The target is an NADPH-dependent FMN reductase from Thermoplasmata.

Target sequence: MKVTILCGSGHAGGSTERMCQVFSEVMESHGVASNIVRLSDLNILDYTGDHEYDDDMESLCRNMESTDLLVFATPIYFNGCSSILKRFIDRLNPYWGSDRSHPKYACAMMCGGSPRCEFSHARSEIKSAVNTVGMEWLGDVCLPGTDKGKIDEAKIREFADSIFNKL

Starting binder: SKAENVIKAFRNALERLEDLERRAEELPEAERIEQARNFQDWLEAQGMQDYSGFAPEDLEKIRAIAEEMIEIIDRLLSM

Every structure and binding outcome here is a computer prediction, not a measurement.

## Design 1

Q: The binder's Asp41 packs against and forms a salt bridge with the target's Lys127, while Tyr51 rests on the target's Trp96. Would Asp41→Glu/Tyr51→Met be an upgrade?

A: No, a predicted downgrade. Glu41 keeps the bridge without the packing. Met51 still meets Trp96, but the binder's Gln49 loses its hydrogen bond to the target's Thr132. Either edit could be responsible.

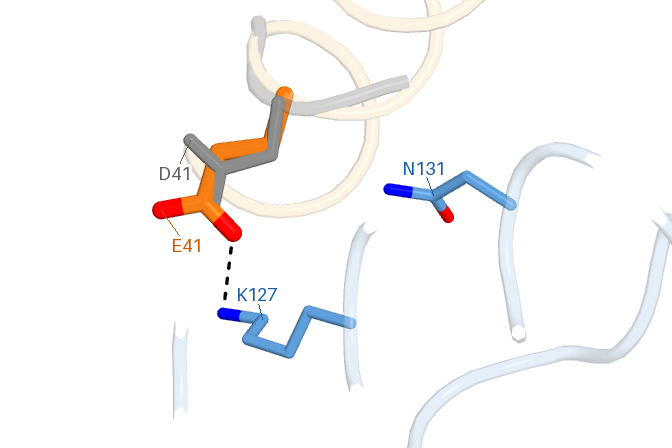
Asp41→Glu beside Lys127 and Asn131, with the old side chain gray, the new one orange and target residues blue. Only one of the repeated predictions is pictured each time, with dashes for its possible hydrogen bonds; the text follows the consensus of the predictions, so the two can differ.

## Design 2

Q: Starting from those same contacts, is Asp41→Glu/Tyr51→Val a gain, a loss or neutral?

A: A large predicted loss. Glu41 again keeps only the bridge, and Val51 touches the target's Trp96. Only position 51 differs from Design 1, suggesting that short, branched valine replaces a ring less well than flexible methionine.

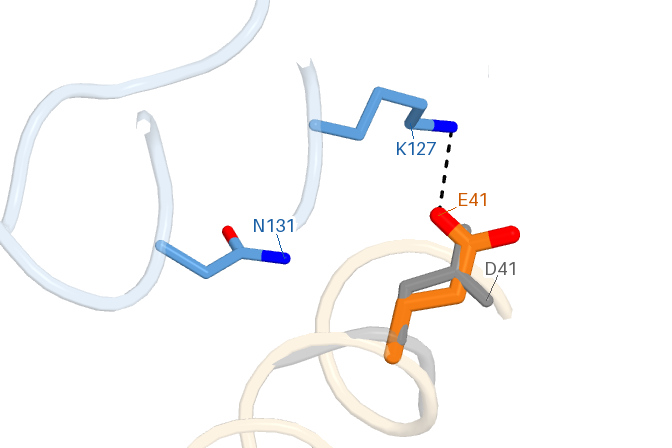
Asp41→Glu near the target's Lys127 and Asn131.

## Design 3

Q: Asn5, in the binder's first helix, lies against the target's Gly97 and Ser98, hydrogen-bonding to Gly97's backbone. Asp41 pairs with the target's Lys127. Is Asn5→Leu/Asp41→Lys worth keeping?

A: No, predicted binding declines sharply, with no reliable placement of the binder. Leucine's side chain cannot hydrogen-bond, and Lys41 probably repels Lys127.

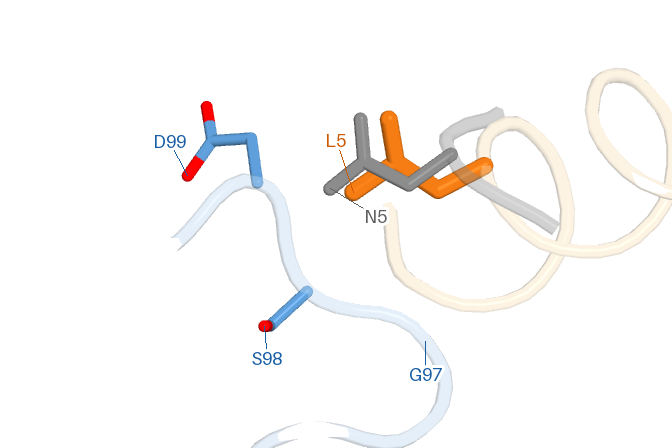
Asn5→Leu with the target's Gly97, Ser98 and Asp99.

## Design 4

Q: Lys2 and Val6, in the first helix, both touch the target's Trp96, and Lys2 also reaches its Gly97. Suppose we swap in Lys2→Gln/Val6→Ala: an upgrade?

A: No, a steep predicted downgrade. Gln2 keeps both neighbors, but Ala6 only grazes the ring. Less nonpolar cover may be the cost, though the lost charge could also matter.

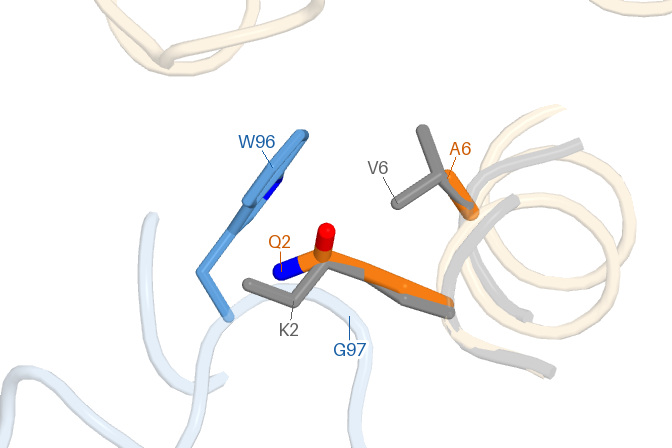
Lys2→Gln/Val6→Ala beside the target's Trp96 and Gly97.

## Design 5

Q: From the second helix, Asn38 hydrogen-bonds to the target's Lys127, the partner of Asp41. How would you label Asn38→Ser/Asp41→Gly?

A: A large predicted loss. Neither replacement holds Lys127, although Gly41's backbone bonds to the target's Asn131. The binder's Arg16 also loses its salt bridge to the target's Glu136, and Gln46 its bond to Asn131. Releasing Lys127 may shift the whole binder.

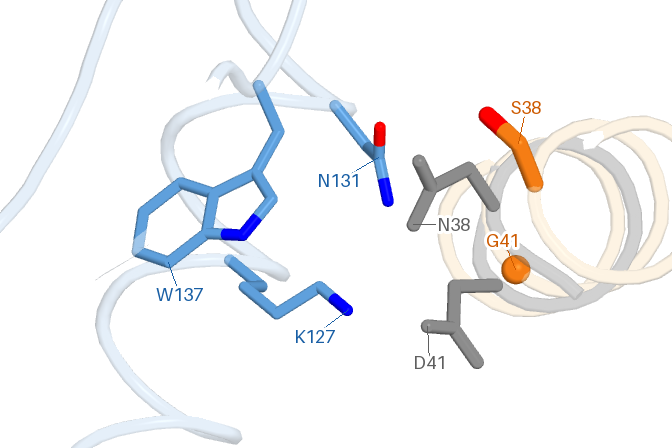
Asn38→Ser/Asp41→Gly with the target's Lys127, Asn131 and Trp137.

## Design 6

Q: Gln46, in the second helix, hydrogen-bonds to the target's Trp96 and Asn131 backbone. The binder's loop residue Phe54 leans on Trp96. Would Gln46→Thr/Phe54→Tyr be worth adopting?

A: No, predicted binding falls a long way. Thr46 touches Trp96 without either bond, probably being too short to span the gap, and Tyr54 hardly reaches the ring.

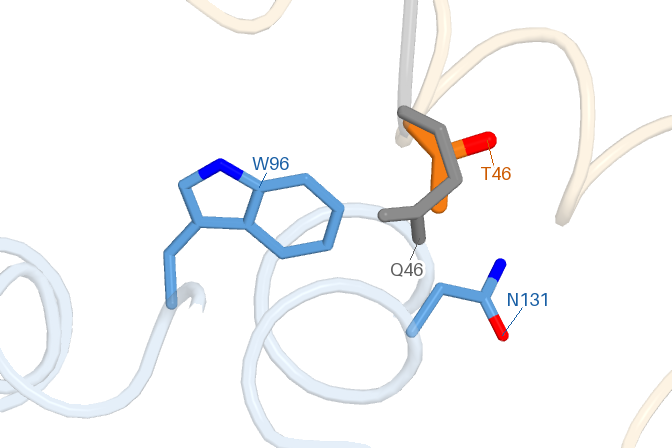
Gln46→Thr near the target's Trp96 and Asn131.

## Design 7

Q: Lys2 contacts the target's Trp96 and Gly97, and Trp42, in the second helix, sits against the target's Asn131. Would Lys2→Ser/Trp42→Ser be an upgrade?

A: No, a major predicted downgrade, with no dependable bound arrangement. Small serines presumably leave too little packing surface.

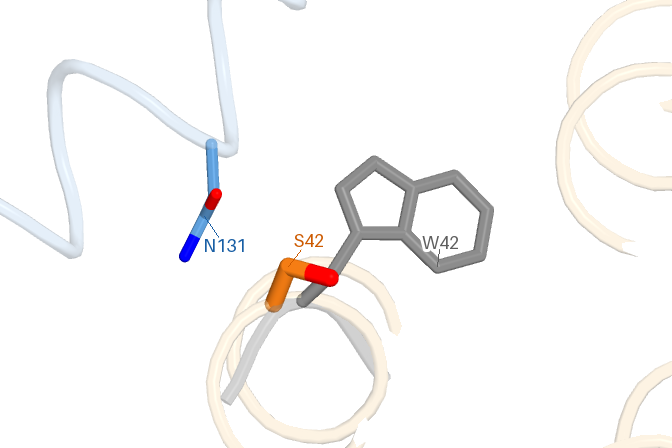
Trp42→Ser by the target's Asn131, with the variant overlaid on the baseline's pose.

## Design 8

Q: Lys2 lies against the target's Trp96 and Gly97, and Asp41 against its Lys127. Is Lys2→Pro/Asp41→Pro a gain, a loss or neutral?

A: A large predicted loss, leaving the binder's position uncertain. Proline cannot form the salt bridge and probably disrupts the second helix at position 41.

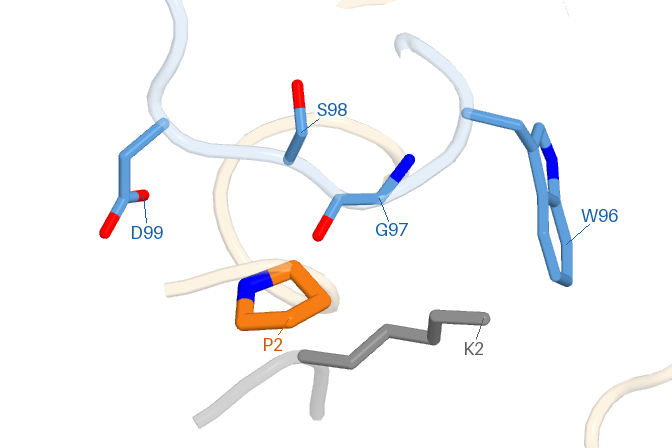
Lys2→Pro with the target's Trp96, Gly97, Ser98 and Asp99.

## Design 9

Q: Trp42 packs against the target's Asn131, while nearby Glu44 has no lasting partner on the target. Is Trp42→Phe/Glu44→Val worth keeping?

A: Yes, predicted binding improves, and this becomes the baseline. Phe42 still meets Asn131, Val44 stays off the target, and the binder's Arg16 adds packing against the target's Glu136. The smaller ring may seat better, but neither edit is tested alone.

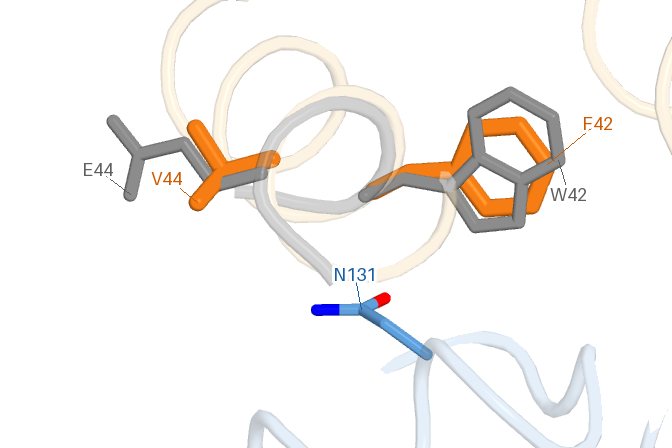
Trp42→Phe/Glu44→Val near the target's Asn131.

## Design 10

Q: Lys2 touches the target's Trp96 and Gly97, and the binder's loop residue Gln49 packs on Trp96 and hydrogen-bonds to the target's Thr132. Suppose we try Lys2→Phe/Gln49→Glu: an upgrade?

A: No, a severe predicted downgrade. Both replacements keep their neighbors, but Glu49 touches Thr132 without the bond. A partly buried charge at 49, or the charge removed at 2, may be costly.

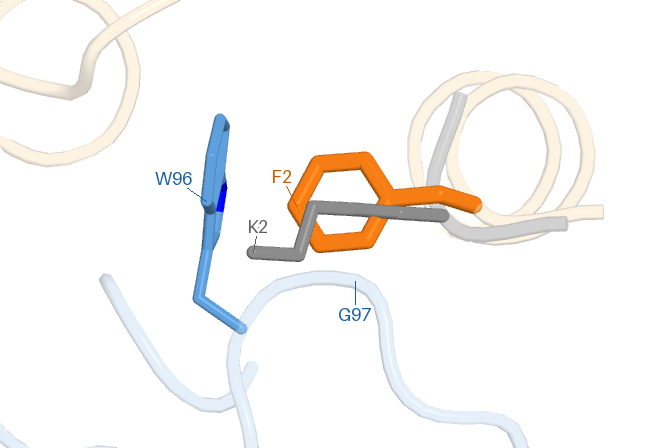
Lys2→Phe beside the target's Trp96 and Gly97.

## Design 11

Q: Asp41 pairs with the target's Lys127, and Ala45, a helical turn along, touches the target's Asn131. Where does Asp41→Glu/Ala45→Lys fall: gain, loss or neutral?

A: A predicted loss. Lys45 hydrogen-bonds to the target's Ser128 and lies along Asn131 and Thr132, while the binder's Asn38 reaches the target's Trp137. However, Glu41 keeps only its bridge, and the binder's Arg16 stops packing against the target's Glu136. The new contacts apparently fail to compensate.

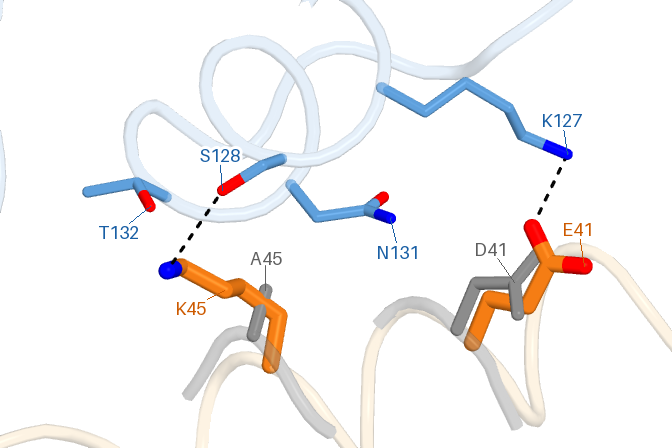
Asp41→Glu/Ala45→Lys with the target's Lys127, Ser128, Asn131 and Thr132.

## Design 12

Q: Neither Ala9, in the first helix, nor Asp74, in the third, consistently touches the target. Would Ala9→Leu/Asp74→Asn be worth adopting?

A: Yes, predicted binding improves, and both edits join the baseline. Leu9 brushes the target's Trp96, Thr132, Val133 and Gly134, perhaps filling a gap with nonpolar surface. Asn74 makes no stable contact, though an indirect contribution remains possible.

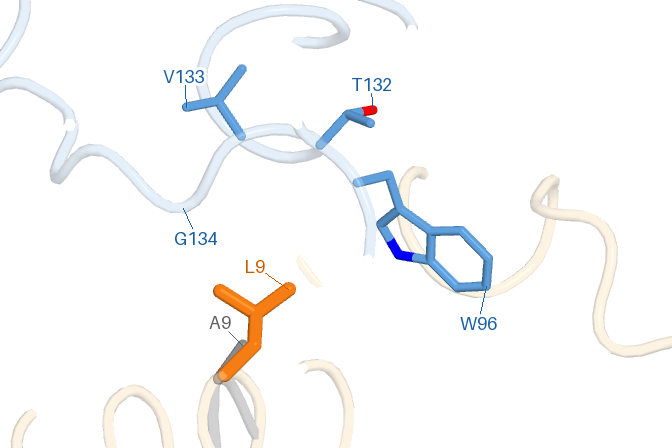
Ala9→Leu near the target's Trp96, Thr132, Val133 and Gly134.

## Design 13

Q: Arg16, in the first helix, packs and forms a salt bridge with the target's Glu136, while Phe42 meets the target's Asn131. Would Arg16→Lys/Phe42→Tyr be an upgrade?

A: No, a large predicted downgrade. Lys16 keeps the bridge without the packing, and Tyr42 still touches Asn131. Arginine's broad, flat tip may matter, or tyrosine's hydroxyl may fit poorly.

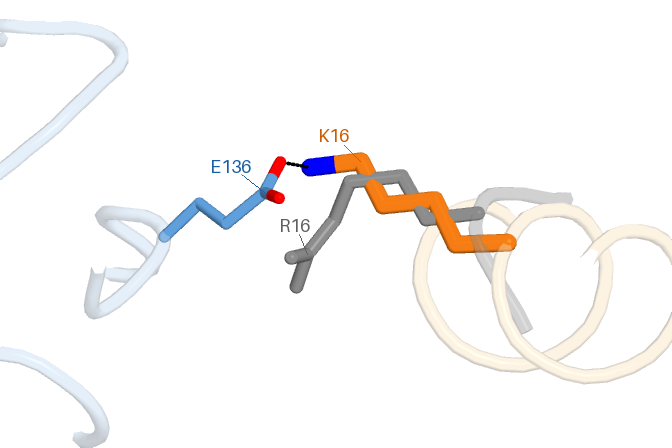
Arg16→Lys beside the target's Glu136.

## Design 14

Q: Arg16 holds the target's Glu136, and Asn38 hydrogen-bonds to the target's Lys127. How would you label Arg16→Leu/Asn38→Ala?

A: A heavy predicted loss. Both positions disengage, and the binder's Asp41 stops packing against Lys127. The binder's Asn5 trades packing on the target's Asp99 for hydrogen bonds to it and the Ser98 backbone, evidently too little to replace the lost polar pairings.

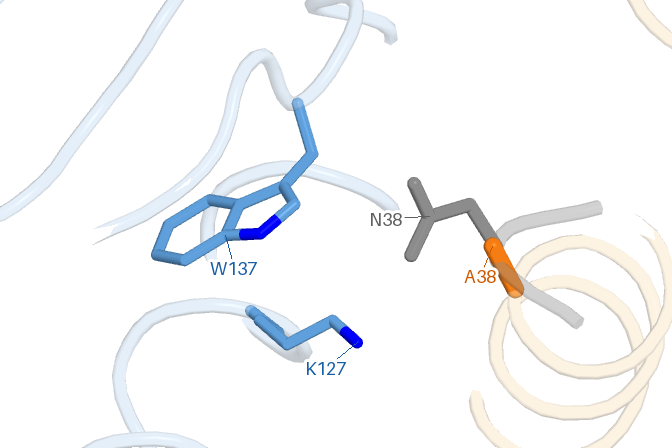
Asn38→Ala near the target's Lys127 and Trp137.

## Design 15

Q: Met48, at the end of the second helix, skims the target's Ser128, and Gln49 rests on the target's Trp96. Is Met48→Thr/Gln49→Phe worth keeping?

A: No, predicted binding declines. Phe49 touches Trp96 and the target's Thr132, but Thr48 loses contact and the binder's Ala45 leaves the target's Asn131. The bulkier ring may nudge the helix away.

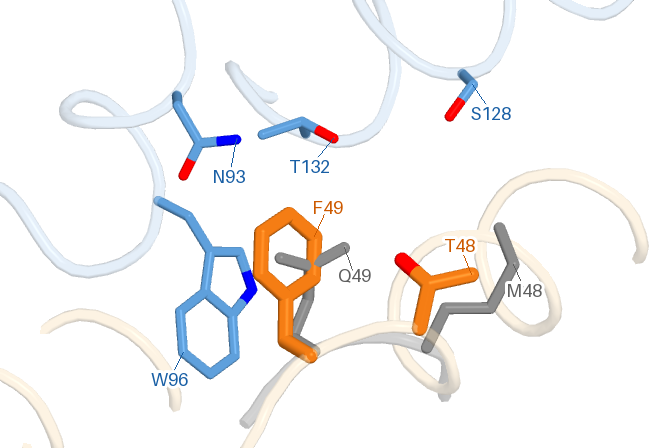
Met48→Thr/Gln49→Phe with the target's Asn93, Trp96, Ser128 and Thr132.

## What the predictions favor

The best binder is Design 12, carrying Ala9→Leu/Trp42→Phe/Glu44→Val/Asp74→Asn. It is predicted to bind far better than the start, with a confidently modelled interface.

Final sequence: SKAENVIKLFRNALERLEDLERRAEELPEAERIEQARNFQDFLVAQGMQDYSGFAPEDLEKIRAIAEEMIEIINRLLSM

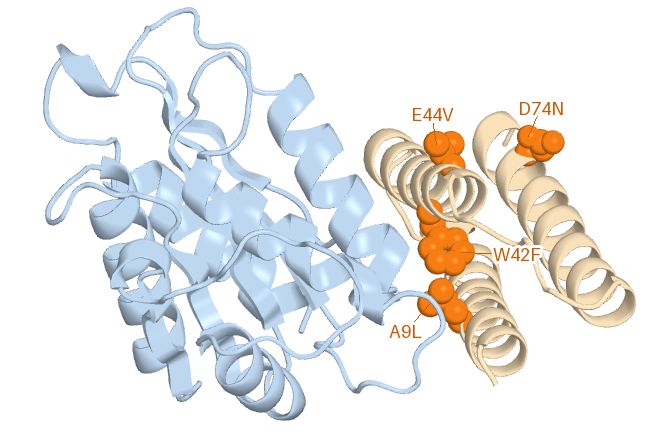
The whole final complex, with the target pale blue, the binder pale orange and side chains that differ from the start as orange spheres.

The predictions favor surrounding the target's Trp96 with aromatic rings at binder positions 51 and 54, nonpolar Val6 and Leu9, and the long side chains of Lys2 and Gln49. Gln46 links Trp96 to the target's Asn131, against which Phe42 and small Ala45 pack.

Around this center, they favor matched polar partners: Asn5 for the target's Gly97 backbone, Asn38 and short, acidic Asp41 for its Lys127, and Arg16 for its Glu136.

They disfavor shrinking the side chains around Trp96, removing those polar partners, or putting lysine, glycine or proline at 41. Even conservative swaps such as Asp41→Glu and Arg16→Lys appear only in weaker predicted binders. Because the edits come in pairs, most of these single-position preferences remain inferences.